# Designing a minibinder against D-alanyl carrier protein

The target is the D-alanyl carrier protein from Clostridiaceae.

Target sequence: MEEKVLSILEDICGTDEIKNDMDIDLFENGLLDSLGVIELIVDIEDNFNIKLEPTEVKREDISTPRKVIEYLSKRT

Starting binder sequence: SRSRFLKRLEQLKEVFGEKFVEYFLEYYAENGGEEITEEELEEFLEKHQGGISPEDDPNIFELMYDTFNELLEEAEQ

Co-folded model of the target and the binder:
């Protein structure tokens, strides 16, 4: 799961550096915007069959690669 | 690019529904890349999706608002 999630984030953010800094803030560094969040929701459902509800997904819960992985682990 | 734009529309349709995308296309045809206001978006949502508002549903409203304006900006490129 973790390696696949990191690959998804790298594709969305357009960088290979996600794996090098698990605590980088994706929004503050301009790596993820709101369209990127939508793409993440779609890609996670497609790859893991985990439905991320947009009413429940908060920016603070997905602001770093580590947080994304932790968020998803609670929903497996 | 046109293929990226169409992919974005399909993604928004999947997450927010077909009516949101139909409204986006109608808005863009009428207004171009001019940013939608919170009031305009709130009015649409009251009519079509049960009244999502910045007061009652701030997280999803902000996401819908931001994605709408980001897509407008992308469409102008």
């Amino acid at each position: 799961m973790e390696e696949k999630v990191l690959s998804i984030l790298e594709d969305i953010c357009g960088t290979d550096e996600i794996k090098n800094d698990m605590d980088i803030d994706l929004f503050e560094n301009g790596l993820l915007d709101s369209l990127g969040v939508i793409e993440l929701i779609v890609d996670i459902e497609d790859n893991f069959n985990i439905k991320l509800e947009p009413t429940e997904v908060k920016r603070e819960d997905i602001s770093t690669p580590r947080k994304v992985i932790e968020y998803l682990s609670k929903r497996t | 690019s046109r293929s990226r734009f169409l992919k974005r529309l399909e993604q928004l349709k999947e997450v927010f529904g077909e009516k949101f995308v139909e409204y986006f296309l109608e808005y863009y045809a009428e207004n171009g890349g001019e940013e939608i206001t919170e009031e305009e978006l709130e009015e649409f949502l009251e009519k079509h999706q049960g009244g999502i508002s910045p007061e009652d549903d701030p997280n999803i409203f902000e996401l819908m608002y931001d994605t709408f304006n980001e897509l407008l900006e992308e469409a102008e490129q």

All structures and outcomes here are computed predictions rather than measurements.

## Helix 4 and the loop before it

Seemingly, with glutamate in place of the binder's Asp57, predicted affinity is higher than that of the starting design. The aspartate, in a loop, makes no lasting contact, whereas the glutamate just reaches the target's Thr55. The extra methylene may help, though so faint a contact is a thin explanation. This design becomes the running best.

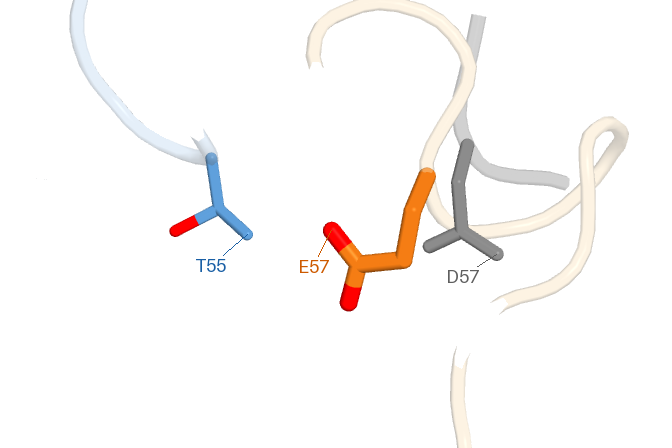
Glutamate in place of Asp57 near the target's Thr55, with the old side chain gray, the new one orange and the target blue. Each close-up shows one of several predicted models, with close polar atoms joined by dashes; the text counts only contacts that most of the models share.

When glutamate is introduced in place of Asn59 on helix 4, modelled binding declines. The asparagine brushes the target's loop from Pro54 to Lys58, while the glutamate settles against Lys58 alone. The opposite charges look well matched, but perhaps do not repay the loss of that broader contact. Asn59 stays.

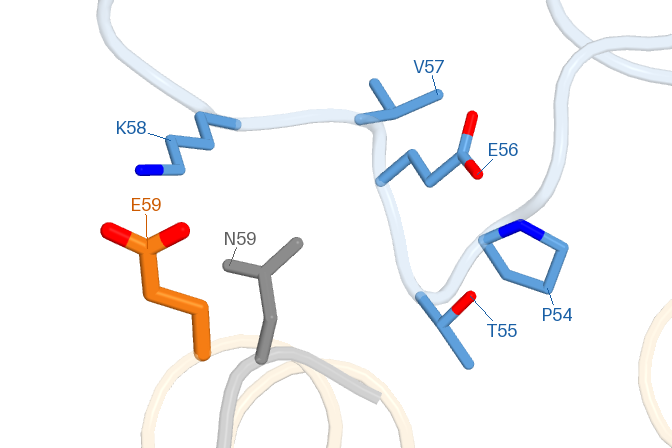
Glutamate in place of Asn59, beside the target's Pro54 through Lys58.

By the model's reckoning, the design with asparagine in place of Asp66 is about as good a binder as the running best. Acid and amide alike graze the target's Ser34 from helix 4, so the charge seems to matter little in this background. The swap is not kept.

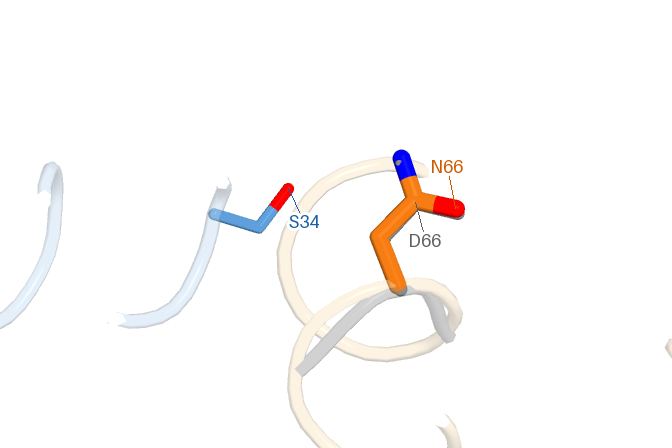
Asparagine in place of Asp66, beside the target's Ser34.

With tryptophan in place of Thr67, the predicted result is a large loss in binding. The threonine on helix 4 sits against the target's Ser34, Leu35 and Ile38, and with tryptophan the binder can no longer be placed reliably. Probably an indole has no room there, and the swap is dropped.

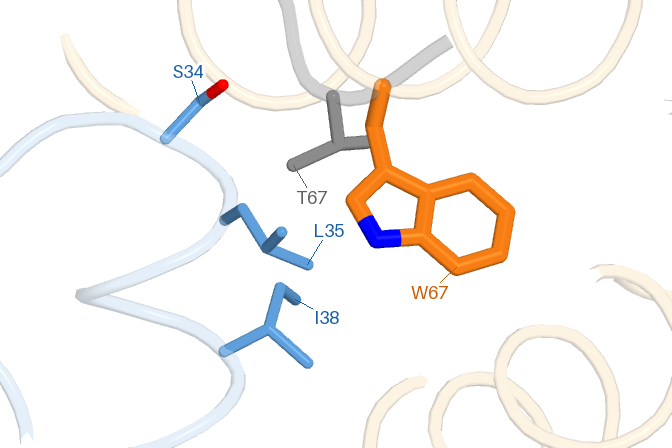
Tryptophan in place of Thr67, with the target's Ser34, Leu35 and Ile38.

For lysines in place of both Glu57 and Glu70, the computed consequence is a severe loss of binding, again without a trustworthy pose. Glu57 only skims the target's Thr55, but Glu70, on helix 4, hydrogen-bonds to the backbone of the target's Ser34 and Leu35. A carboxylate suits the exposed amides at the start of a helix, and lysine cannot substitute, even with the target's acidic Asp33 nearby. I suspect position 70, though the swaps are not separated. Neither is kept.

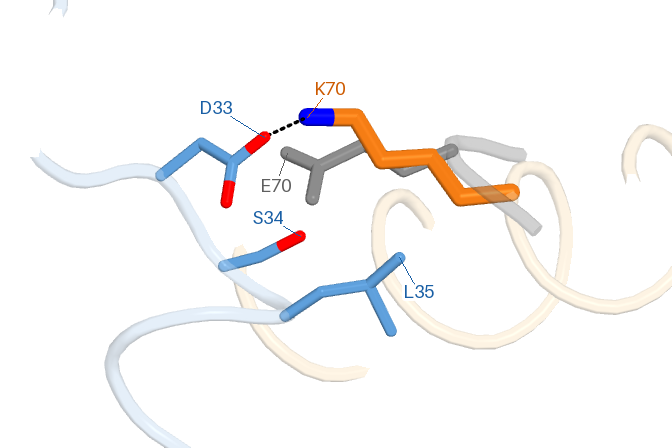
Lysine in place of Glu70, with the target's Asp33, Ser34 and Leu35.

## Helices 1 and 4 along the target's helix

With histidine in place of Arg8 and serine in place of Thr67, predicted affinity is higher than that of the running best. On helix 1, the histidine still lies against the target's Leu35, and exchanges arginine's salt bridge to Glu39 for packing and a hydrogen bond with that same residue. The serine keeps the target's Ser34 but lets go of Leu35 and Ile38. Shorter side chains may let the helices seat more comfortably, but neither swap can be credited alone. Both join Glu57 in the running best.

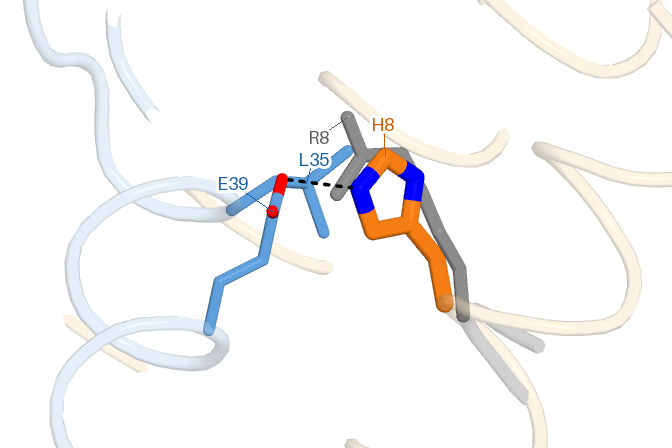
Histidine in place of Arg8, with the target's Leu35 and Glu39.

When glutamate goes in place of Lys13 and arginine in place of Glu14, both on helix 1, modelled binding holds about steady. Position 13 has no consistent contact either way. Glu14 sits near the like charge of the target's Asp46, whereas arginine forms salt bridges with the target's Glu45 and Asp46 and rests on Val42. That attractive chemistry brings no net benefit, and the pair is set aside.

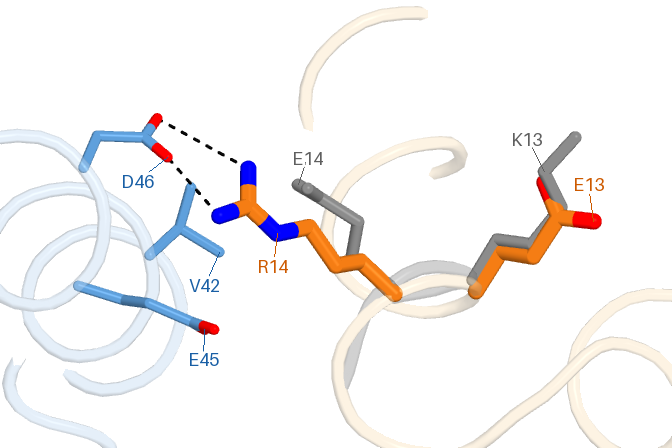
Arginine in place of Glu14 and glutamate in place of Lys13, with the target's Val42, Glu45 and Asp46.

By the model's reckoning, arginine in place of Glu14 on its own makes a far weaker binder than the running best. The same salt bridges and packing form, so the contacts do not explain the loss. Glutamate at position 13 apparently offsets it, perhaps by restoring the charge balance of a helix already rich in lysine and arginine. Glu14 stays.

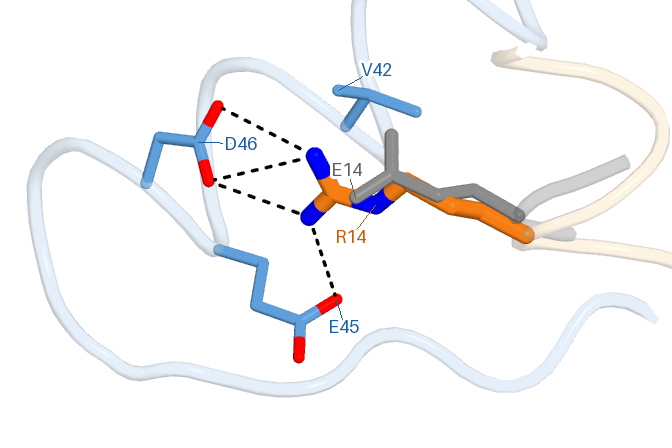
Arginine in place of Glu14, with the target's Val42, Glu45 and Asp46.

With glutamate in place of Leu6 and asparagine in place of Asp66, the predicted result is a loss relative to the running best. Neither residue at position 6, on helix 1, engages the target, and position 66 still grazes the target's Ser34. The binder's Leu12 even picks up the target's Leu35, so the contacts offer no clear cause. Both swaps are discarded.

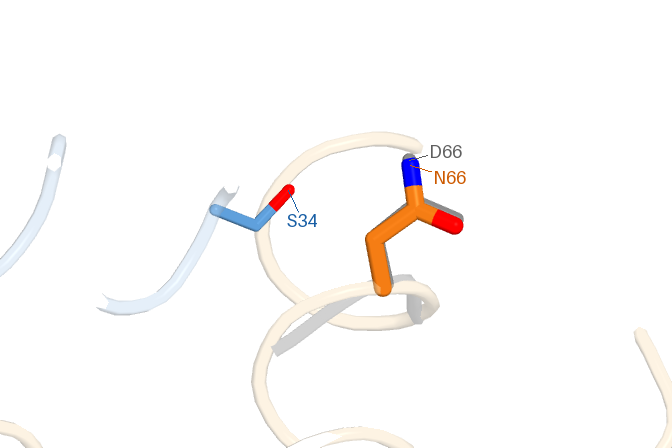
Asparagine in place of Asp66, near the target's Ser34.

For asparagine in place of Asp66 alone, the computed consequence is also weaker binding, so the preceding loss need not come from position 6. The light touch on the target's Ser34 persists, while the binder's Leu12 and Val15 gain the target's Leu35 and Pro54, respectively. None of this explains the decline, but a swap that is neutral before His8 and Ser67 arrive is evidently costly afterward. Asp66 stays.

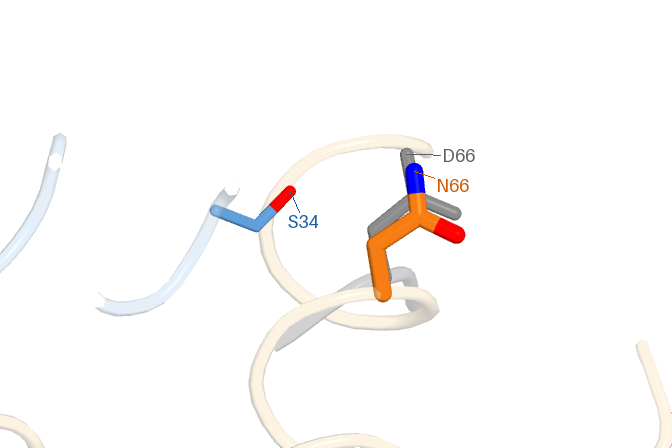
The target's Ser34 with asparagine in place of the binder's Asp66.

## Facing the target's Pro54 loop

With alanine in place of Ile60, predicted affinity is lower than that of the running best. Both side chains reach from helix 4 to the target's Pro54 and Thr55, but a methyl group presumably buries less of that surface. New packing of the binder's Val15 on Pro54 and its Glu57 on Thr55 does not compensate, and Ile60 is retained.

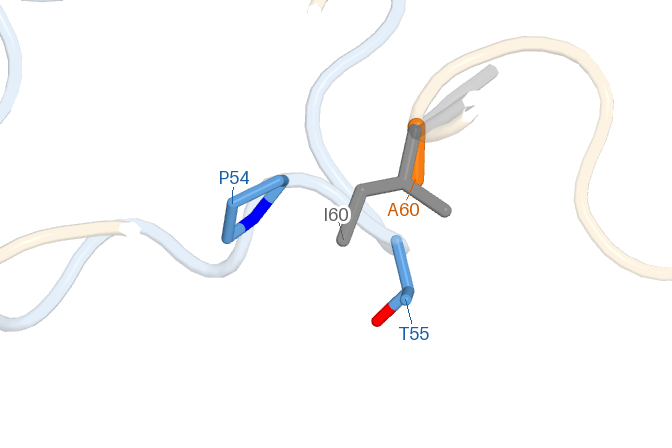
Alanine in place of Ile60, with the target's Pro54 and Thr55.

When aspartate is put back in place of Glu57, modelled binding is essentially unchanged. The glancing contact with the target's Thr55 disappears, as does the close approach of the binder's Glu14 to the target's Asp46. These effects may cancel, or the longer side chain may matter less in this background. The running best keeps Glu57.

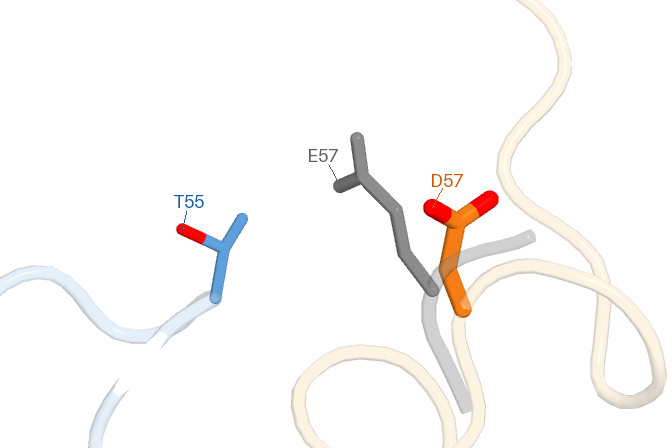
Aspartate in place of Glu57, near the target's Thr55.

By the model's reckoning, arginine in place of the binder's Glu34 together with glutamate in place of Asn59 makes a much weaker binder. Position 34, in a loop, has no stable contact before or after. Glu59 again trades a broad, light touch for packing on the target's Lys58, now adding a hydrogen bond to the backbone of the target's Arg59. The binder's Asp66 gains a hydrogen bond to the target's Ser34, but His8 and Gln11 on helix 1 lose the target's Glu39. The binder may be shifting at the expense of helix 1, though neither swap can take sole blame. Neither is carried forward.

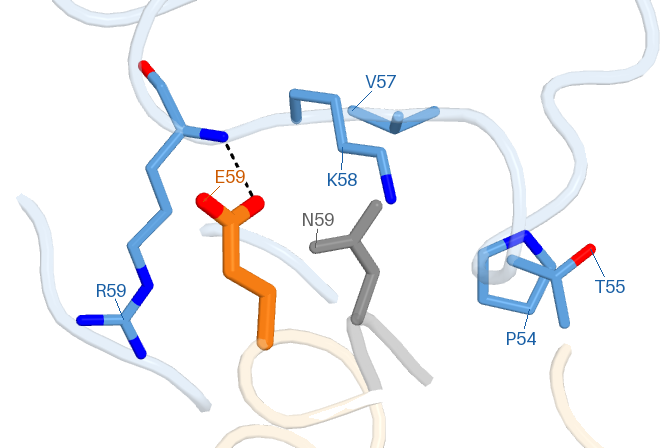
Glutamate in place of Asn59, with the target's Pro54, Thr55, Val57, Lys58 and Arg59.

## The two ends of the target's helix

With methionine in place of Glu14, the predicted result is a large loss in binding. Methionine removes the repulsion from the target's Asp46 and lies against its Val42, so the contacts again fail to account for the outcome. As with arginine, the binder may miss a negative charge on this part of helix 1. Glu14 remains.

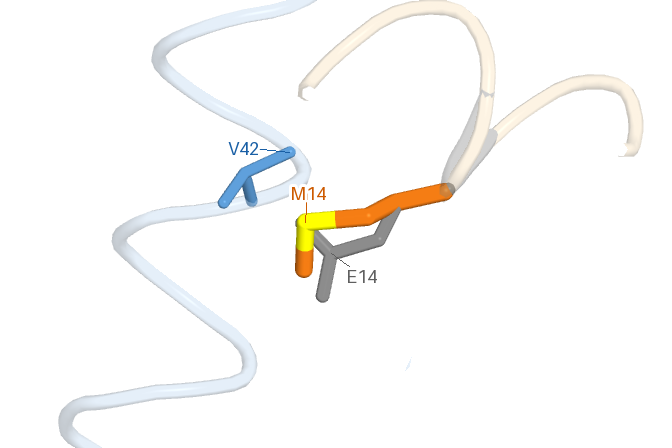
Methionine in place of Glu14, beside the target's Val42.

For tyrosine in place of Glu70, the computed consequence is a steep drop in binding. The ring still meets the target's Asp33 and Leu35, but the hydrogen bonds to the backbone of Ser34 and Leu35 are gone. The binder's His8 also loses its packing on the target's Glu39, and a new hydrogen bond from the binder's Asp66 to Ser34 is no rescue. The carboxylate's hold on the backbone seems to outweigh any repulsion from Asp33, and Glu70 stays.

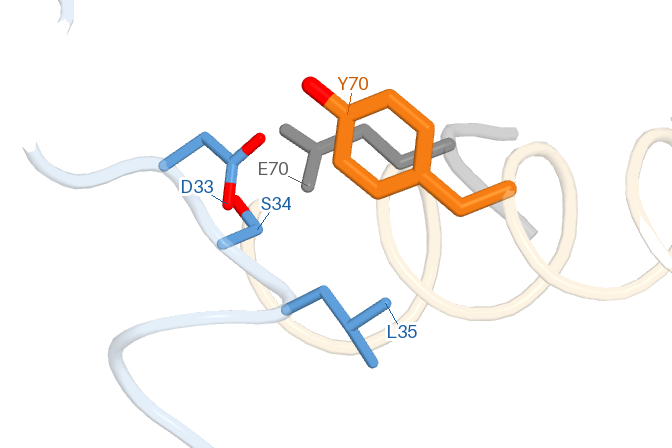
Tyrosine in place of Glu70, with the target's Asp33, Ser34 and Leu35.

With glutamate in place of Leu71, predicted affinity is far lower than that of the running best, and no convincing complex emerges. The leucine on helix 4 makes only marginal contact with the target's Leu35. A charge may be unwelcome beside that hydrophobic side chain, or the leucine may support the binder's own fold. The swap is rejected.

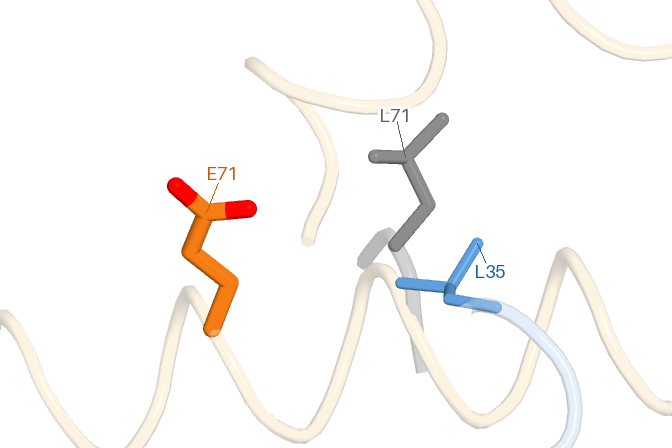
Glutamate in place of Leu71, laid onto the earlier design's pose beside the target's Leu35.

## The interface as a whole

The best design overall has histidine in place of Arg8, glutamate in place of Asp57 and serine in place of Thr67. It is predicted to bind far better than the starting design, with a confidently modelled interface.

Final binder sequence: SRSRFLKHLEQLKEVFGEKFVEYFLEYYAENGGEEITEEELEEFLEKHQGGISPEDEPNIFELMYDSFNELLEEAEQ

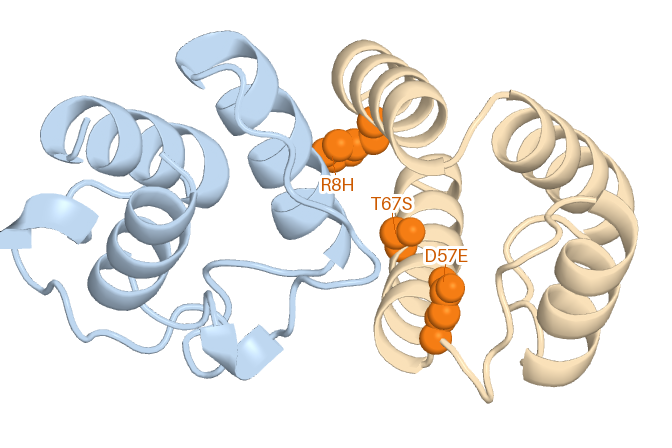
The whole final complex, with the target pale blue, the binder pale orange and the side chains that differ from the start as orange spheres.

The predictions favor a hydrophobic center, with the binder's Leu12, Val15, Phe16 and Leu63 gathered around the target's Ile38, although none of these is varied here. Next to it, the target's Pro54 and Thr55 are better served by isoleucine than by alanine at binder position 60.

Around that center they favor specific polar contacts. Glutamate at binder position 70 takes hydrogen bonds from the backbone of the target's Ser34 and Leu35, while the binder's Lys7, His8 and Gln11 surround the target's Glu39. Histidine at position 8 and a small serine at 67 are supported as a pair, and the benefit of glutamate at 57 depends on the background.

On the binder, the predictions argue against great bulk at position 67, an acid at 59 or 71, and giving up the carboxylate at 70 or, in the final background, at 66. They also favor keeping Glu14, whose replacement is tolerated only as arginine accompanied by glutamate at 13. Against this target, an added salt bridge or a relieved repulsion does not by itself mean better predicted binding.